# Reading the interface of a nucleotidyltransferase minibinder

A phenylalanine stands at the start of a helix, between an arginine and a leucine. It is the landmark of our site on the target, a nucleotidyltransferase domain-containing protein from a Deltaproteobacteria bacterium.

Target: MRKVNHKISMDSRIKKILRSLRKYNPEKVILFGSHAKRSYDKYSDIDLIIIKKTRKRFLNRIKEVLEIIKPDYPIDILVYTPEEFQRMISKRNPFIEFVIKEGKLIYEKSRIRIKTLV

Starting binder, a helical protein of 85 residues: SESEIERIKRELNILVTVLSTAINYFNPSDEELKEEVREAYNELKVLAKEYIKLLKKNGYDVKDVKKEFNDFYDKVLDFLEKSEQ

Predicted starting complex, target first:
Amino acid sequence: MRKVNHKISMDSRIKKILRSLRKYNPEKVILFGSHAKRSYDKYSDIDLIIIKKTRKRFLNRIKEVLEIIKPDYPIDILVYTPEEFQRMISKRNPFIEFVIKEGKLIYEKSRIRIKTLV
Amino acid sequence: SESEIERIKRELNILVTVLSTAINYFNPSDEELKEEVREAYNELKVLAKEYIKLLKKNGYDVKDVKKEFNDFYDKVLDFLEKSEQ
Repeated sequence: MRKVNHKISMDSRIKKILRSLRKYNPEKVILFGSHAKRSYDKYSDIDLIIIKKTRKRFLNRIKEVLEIIKPDYPIDILVYTPEEFQRMISKRNPFIEFVIKEGKLIYEKSRIRIKTLV
Repeated sequence: SESEIERIKRELNILVTVLSTAINYFNPSDEELKEEVREAYNELKVLAKEYIKLLKKNGYDVKDVKKEFNDFYDKVLDFLEKSEQ
């Protein structure tokens, strides 16, 4: 069944990024640059939107993630809260609409319900 | 020391990446973001000064590095000036 396919042939950098973000515990991670045909694709190898519950200001969120990932390659990282992301969707923000259309959800936090011991 | 140089270089790369992302993805009319950009820019200047001192202390020529920082500073200041107009 499983061959070498897009998931296995995905950039090993993406797998390393997801492992490094495990303790950061984001809600979602969306890859968008590798699927986009925009004029600015050529200045970064990997473009990520991260959905994370946080009270940090916007640039400090990006700094925190860069300190976790420690990339040695060009990368664009944008970090939104769930509320910010939902608001941009509801306002039909053109960039976010394009990301939703062309991007790939590569991680989403699971909600596991603990069995009750009645 | 060389390990100290590499550590500071990594921190500088983070600040440059953060500032570049702000400039490339955001409209200069976003005043709240511009306050963050101004703060990060000030941090970059302080850290870059430390980095240049350390390079000089270890015998490196800093002429090209200074030019690279000054060119980048011009990009950041251009972004900030658009918001203040």

That phenylalanine is the target's F58. The binder's first helix lies across target L59, I62, K63 and L66 and reaches the strand carrying D76 and L78, while its second helix meets target R57, F58 and L59.

All structures and binding outcomes here are predictions from modeled interfaces, not measurements. Each design makes substitutions in the baseline, the best binder so far, and is compared with it.

## 1. What does Y25H/E39R do?

Y25, on helix 1, rests against target F32, D76, L78 and F95 and hydrogen-bonds to D76. E39, on helix 2, forms a salt bridge with target R57.

Prediction: The pair is highly damaging. H25 keeps the hydrogen bond and L78 but misses both phenylalanines, while R39 puts a positive charge beside R57. Lost aromatic packing and repulsion probably both contribute.

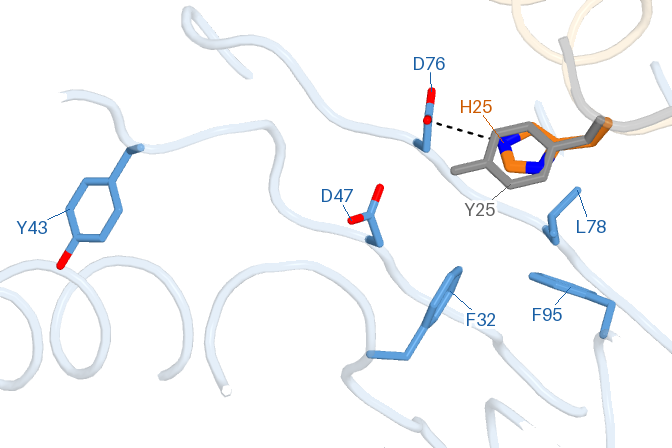
Y25H near target F32, D76, L78 and F95, with the old side chain gray, the new one orange and target residues blue. The close-ups each come from a single predicted structure, whose polar contacts are dashed; the discussion ignores those that don't recur across predictions.

## 2. How does I14L/E36D fare?

I14, on helix 1, touches target K63, L66 and E67. E36, on helix 2, lies along target R57, F58 and L59 and hydrogen-bonds to the backbone of F58 and L59.

Prediction: It comes out far behind. L14 loses E67. D36 pairs with R57, but the backbone bonds and E39's salt bridge disappear. Aspartate, one carbon shorter, may not reach the backbone NH groups exposed at the start of the target helix.

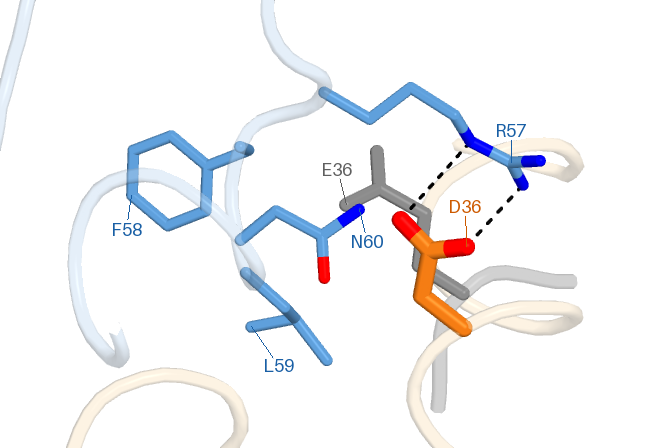
E36D beside target R57, F58 and L59.

## 3. What follows from F26Y/E36L?

F26, in the loop after helix 1, sits against target F58 and L78. E36 supplies the backbone hydrogen bonds.

Prediction: The effect is strongly negative. No reliable binding pose emerges, so there are no new contacts to read. Leucine's side chain cannot hydrogen-bond, a plausible cause, though the added hydroxyl at 26 may also matter.

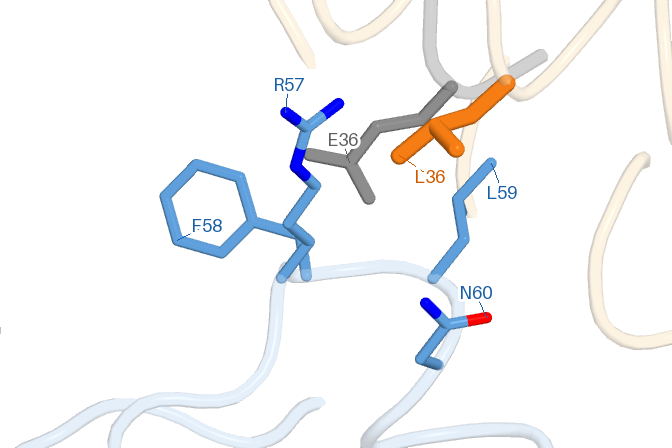
E36L with target R57, F58 and L59.

## 4. What happens with V18W/A22K/N24I?

All three sit on helix 1. V18 nestles among target L59, I62 and K63, A22 touches L59, and N24 has no consistent partner.

Prediction: This design falls far behind, and its placement is uncertain. Tryptophan may be too bulky for valine's space, and lysine would bring charge to a nonpolar patch.

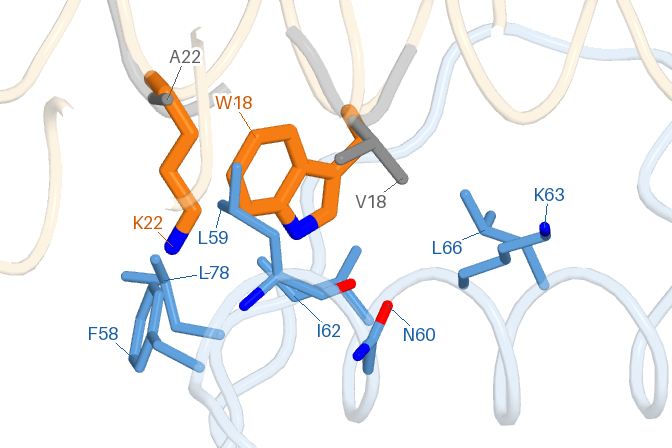
V18W and A22K laid onto the baseline pose, near target L59, I62 and K63.

## 5. Where does F26R/E36A land?

The same loop phenylalanine and helix 2 glutamate change, both of them neighbors of target F58.

Prediction: The substitutions are very damaging. R26 keeps F58 but not L78, and A36 only touches L59. Losing the backbone hydrogen bonds is a likely cost, though the arginine's share is unknown.

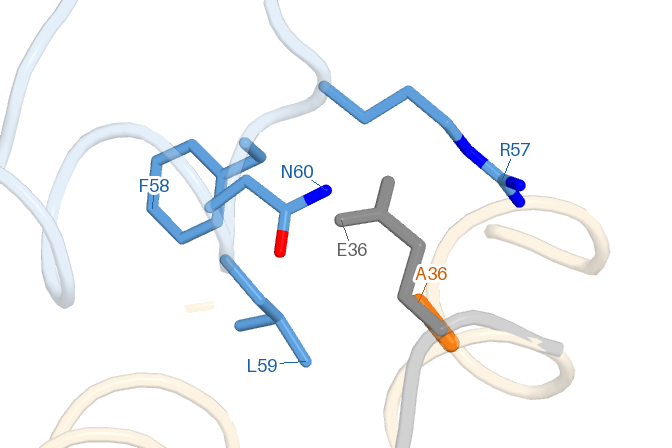
E36A opposite target R57, F58 and L59.

## 6. What comes of Y25D/E36D/E39Y?

These positions provide the binder's packing against target F32 and F95, its backbone bonds to F58 and L59, and a salt bridge to R57.

Prediction: The effect is large and negative, with no dependable pose. D25 would face the like-charged target D76, D36 has less reach, and Y39 lacks a charge for R57. Any of these could be responsible.

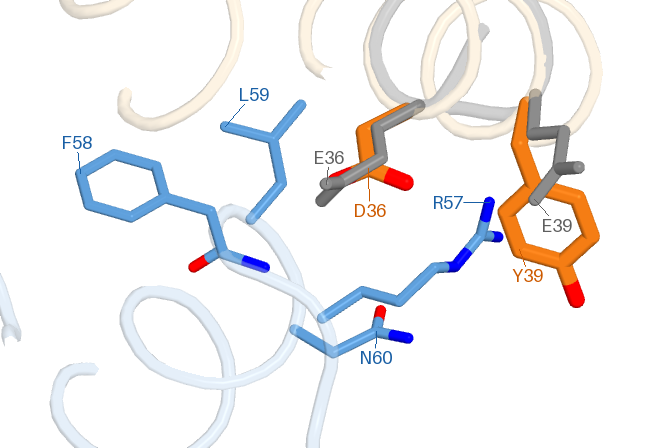
E36D and E39Y overlaid on the baseline pose, beside target R57, F58 and L59.

## 7. How does L33Q/E36Q compare?

L33, on helix 2, covers target F58 and L59, about a turn from E36 and its backbone bonds.

Prediction: It comes out behind. Q33 has no stable contact, and Q36 keeps the backbone bond to L59 but not F58. Replacing leucine with a polar group probably weakens the packing over this hydrophobic pair.

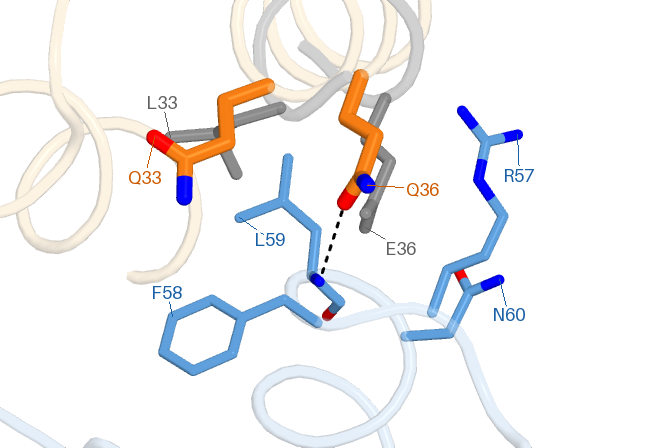
L33Q and E36Q around target R57, F58 and L59.

## 8. What does N13F/E36Q do?

N13, on helix 1, makes no regular contact with the target. E36 again gives way to its neutral counterpart.

Prediction: The pair is advantageous and becomes the baseline. F13 settles against target P71, and Q36 holds both backbone bonds. Binder T21 also reaches target L78, and binder E32 pairs with R57.

Glutamine has glutamate's length and can still accept hydrogen bonds, while proline offers an aromatic ring a good nonpolar surface. Neither substitution is isolated, but the result casts suspicion on L33Q in design 7.

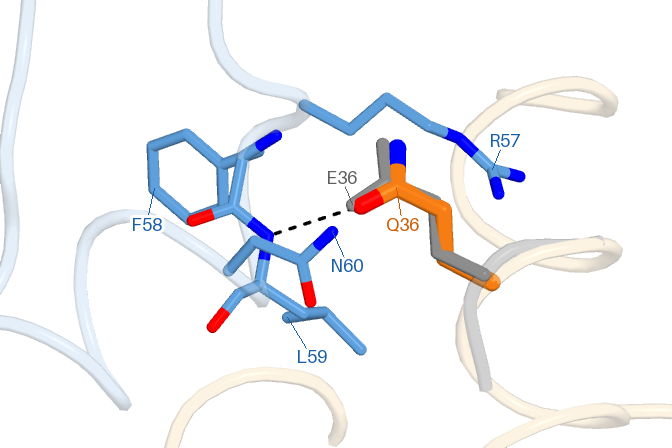
E36Q alongside target R57, F58 and L59.

## 9. What is the effect of I14E/N24E/E32K?

In this baseline, I14 touches target K63 and L66, N24 leans on target Y40, and E32, on helix 2, pairs with target R57.

Prediction: The effect is sharply negative. E14 sits near target E67, and E24 gains a salt bridge to target K37 but approaches D76. K32 loses its partner. The new ion pair apparently cannot offset the repulsion and lost contacts.

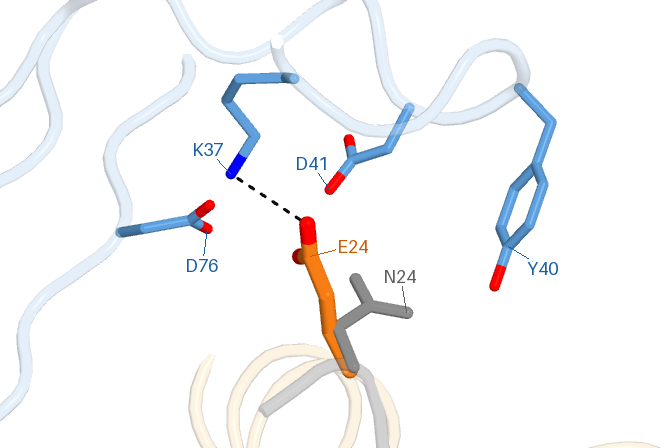
N24E among target K37, Y40 and D76.

## 10. What about I14R/E39Q?

I14 provides nonpolar contact with target K63 and L66, and E39 offers a negative charge to R57.

Prediction: This design trails by a wide margin, without a trustworthy pose. Arginine may suit the surface by L66 and K63 poorly, and glutamine cannot form a salt bridge.

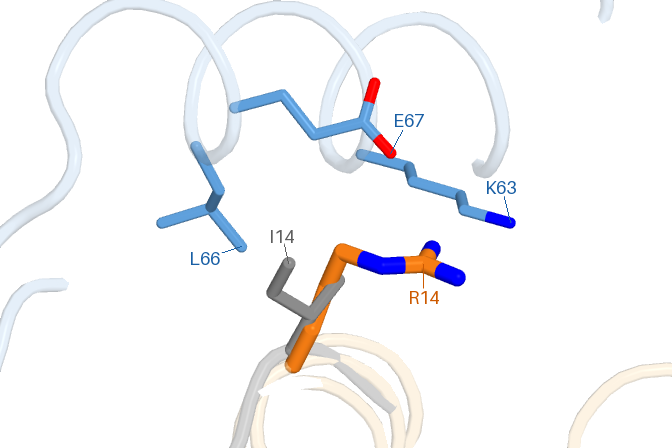
I14R placed on the baseline pose, near target K63, L66 and E67.

## 11. How does E35H/Q36N perform?

E35, on helix 2, only grazes target R57. Its neighbor Q36 bonds to the backbone of target F58 and L59.

Prediction: The pair is severely damaging, and the model cannot place the binder confidently. Asparagine keeps the amide but shortens its reach, echoing the aspartate designs. Length at 36 seems important, although E35H also removes an acid near R57.

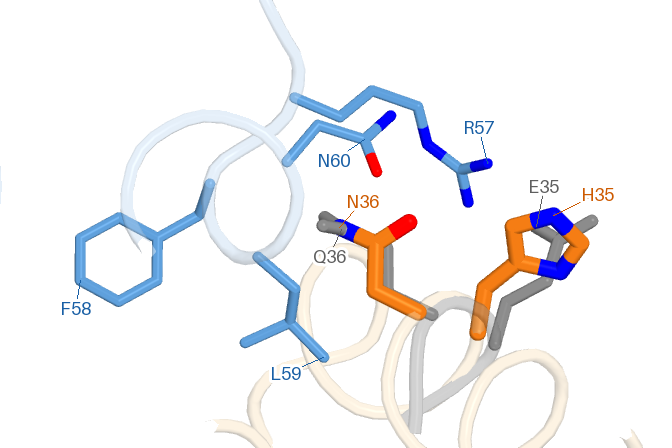
E35H and Q36N superimposed on the baseline pose, by target R57, F58 and L59.

## 12. What happens with R10Q/A40V/L77K?

R10, on helix 1, lies against target K70. Neither A40 on helix 2 nor L77 on helix 3 has a steady target partner.

Prediction: This design comes out ahead, and all three substitutions carry forward. Q10 hydrogen-bonds to the backbone of target P71, V40 brushes L59, and K77 makes no lasting contact. Binder A22 touches L59, while I14 lets go of K63. Trading a positive charge beside lysine for a hydrogen bond may explain the gain, but the credit cannot be divided.

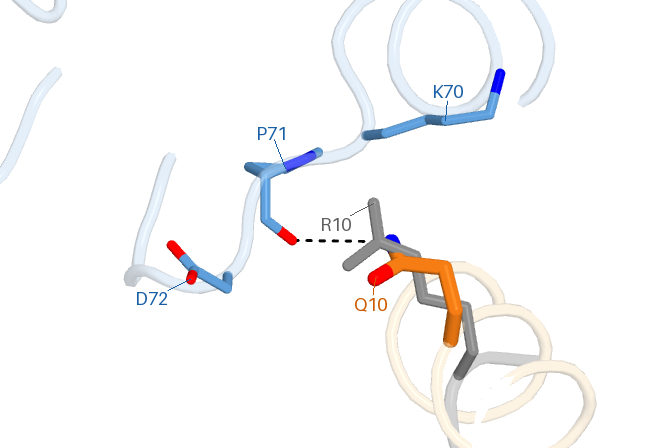
R10Q at the target loop of K70, P71 and D72.

## 13. Where does L15P/L33M land?

L15, on helix 1, touches target K63, and L33 now rests on target L59.

Prediction: It lands far behind. Neither new residue keeps a steady contact, and the binder shifts: Y25 loses its packing on target F32 and D76, and F26 loses L78. Proline lacks the backbone NH a helix needs, so distortion of helix 1 is a reasonable suspect.

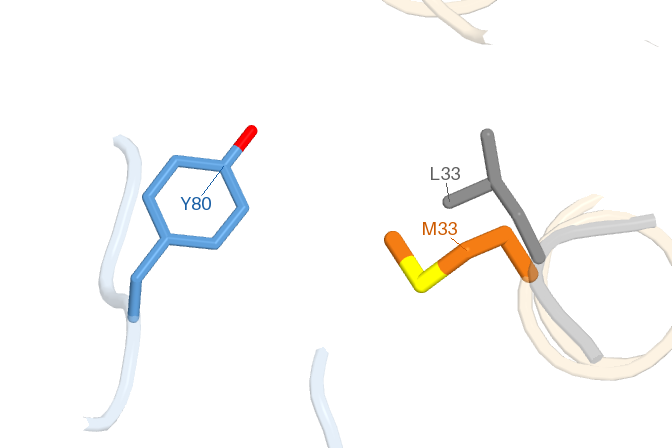
L33M near target Y80, with the old binder laid onto the new pose.

## 14. What follows from I14D/V40L?

I14 now lies against target L66 and E67, while V40 sits at the edge of target L59.

Prediction: The effect is heavily negative. L40 makes fuller contact with L59, but D14 keeps only L66, and binder F13 loses target P71. A short acid near E67 may unsettle this end of the helix.

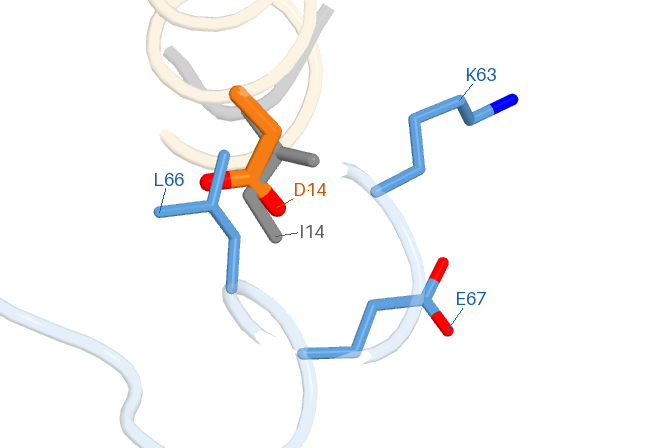
I14D facing target K63, L66 and E67.

## 15. How does I14V/L15F/V18A fare?

These helix 1 residues line the target helix: I14 at L66 and E67, L15 at K63, and V18 at L59, I62 and K63.

Prediction: The set is highly damaging, leaving no convincing pose. Shrinking 14 and 18 could open gaps while enlarging 15 crowds the edge. Together with design 4, this hints that valine is a good size for position 18.

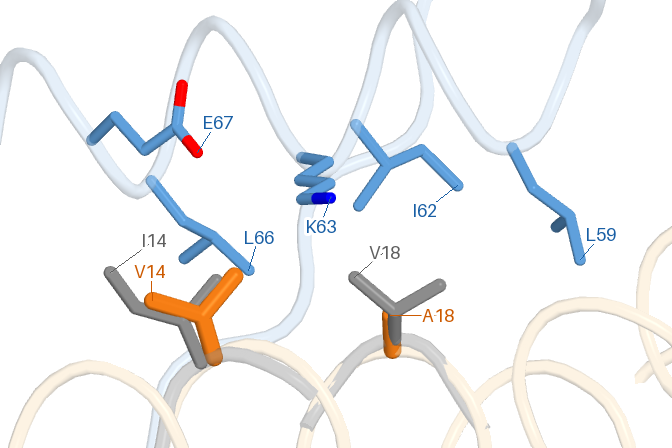
I14V and V18A mapped onto the baseline pose, near target L59, I62, K63 and L66.

## 16. What does V16R/F26L do?

V16, on helix 1, has no consistent target contact. F26 spans target F58 and L78.

Prediction: The effect is positive, making this the new baseline. R16 finds no regular partner, and L26 keeps only F58. Binder A22 loses L59, and Y25 loses its hydrogen bond to D76. The contacts do not explain the gain, though arginine does favor helices more than valine.

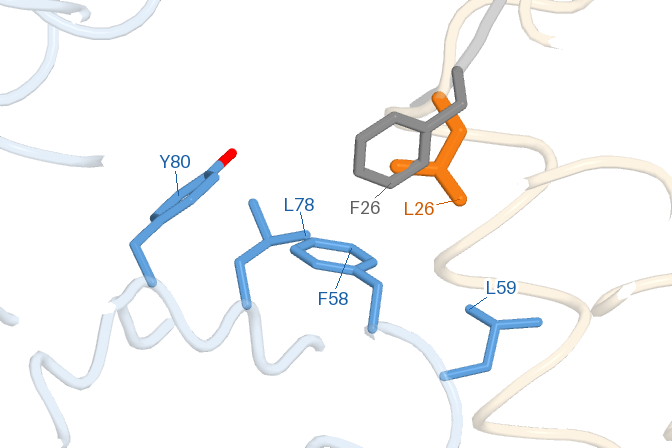
F26L near target F58, L59 and L78.

## 17. What comes of T21F/L26D?

T21, on helix 1, now hydrogen-bonds to target D76 and touches L78. L26 rests on target F58.

Prediction: The design drops far behind. F21 reaches I62 and L78 but gives up the hydrogen bond, and D26 leaves F58. Binder Y25 gains a bond to target Y80, but F13 loses target D72 and Y73, and T17 loses I75. The ring may displace helix 1, and aspartate is a poor match for F58.

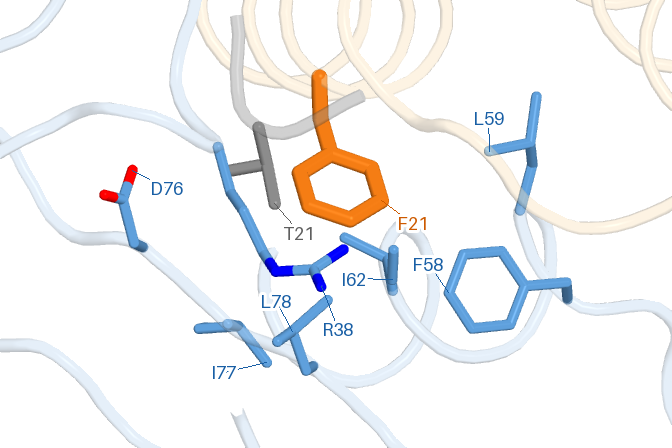
T21F among target I62, D76 and L78.

## 18. How does L15M/N24H compare?

L15 touches target K63, and N24 just skims target D76.

Prediction: The pair is tolerated, with no clear change, so the baseline stays. M15 has no steady contact, H24 still skims D76, and binder E43 loses its salt bridge to K63. These peripheral contacts seem to matter little here.

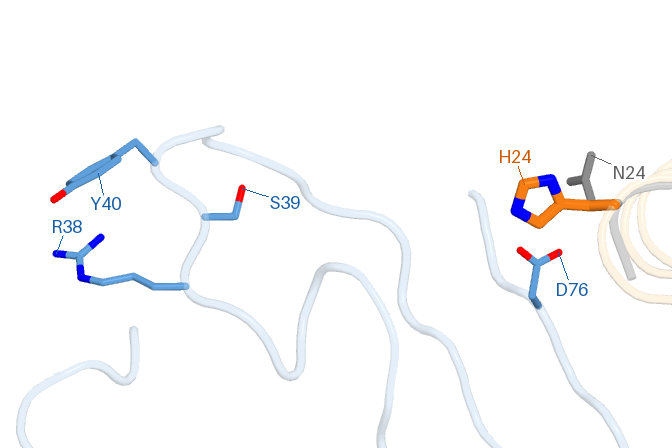
N24H near target R38, Y40 and D76.

## The resulting binder

The best binder is design 16, which carries R10Q/N13F/V16R/F26L/E36Q/A40V/L77K. It comes out far ahead of the start in the prediction, with a confidently modeled interface.

Final binder: SESEIERIKQELFILRTVLSTAINYLNPSDEELKEQVREVYNELKVLAKEYIKLLKKNGYDVKDVKKEFNDFYDKVKDFLEKSEQ

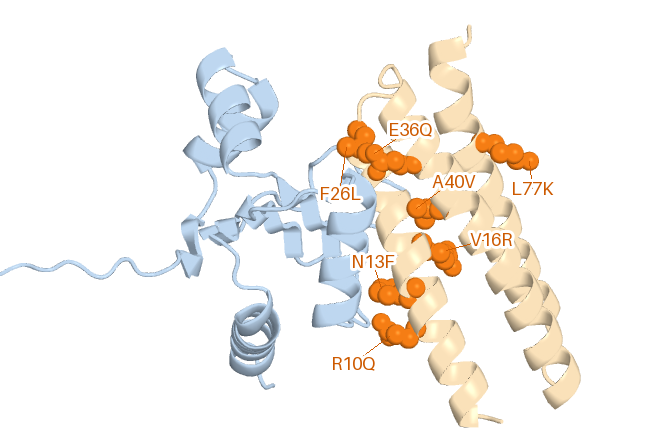
The final complex, with the target pale blue, the binder pale orange and side chains that differ from the start as orange spheres.

## What this target wants

Because substitutions always came in groups, these preferences are inferences.

At the start of the target's F58 helix, the predictions favor glutamine or glutamate at binder position 36, long enough to hydrogen-bond to the backbone. They favor leucine at 33 and leucine or phenylalanine at 26 to cover F58, with acids at 32 and 39 facing R57.

Along binder helix 1, they favor I14 and V18 against the target helix, a small polar T21 by target D76, and Y25 against target F32, L78 and F95. For the target's P71 loop, they favor a neutral hydrogen-bonding residue at 10 and an aromatic ring at 13. Positions 15 and 24 appear to have some freedom.

The predictions disfavor short or nonpolar side chains at 36, charges at 14 or 26, bulky rings at 18 or 21, proline within helix 1, and like charges facing target R57, E67 or D76.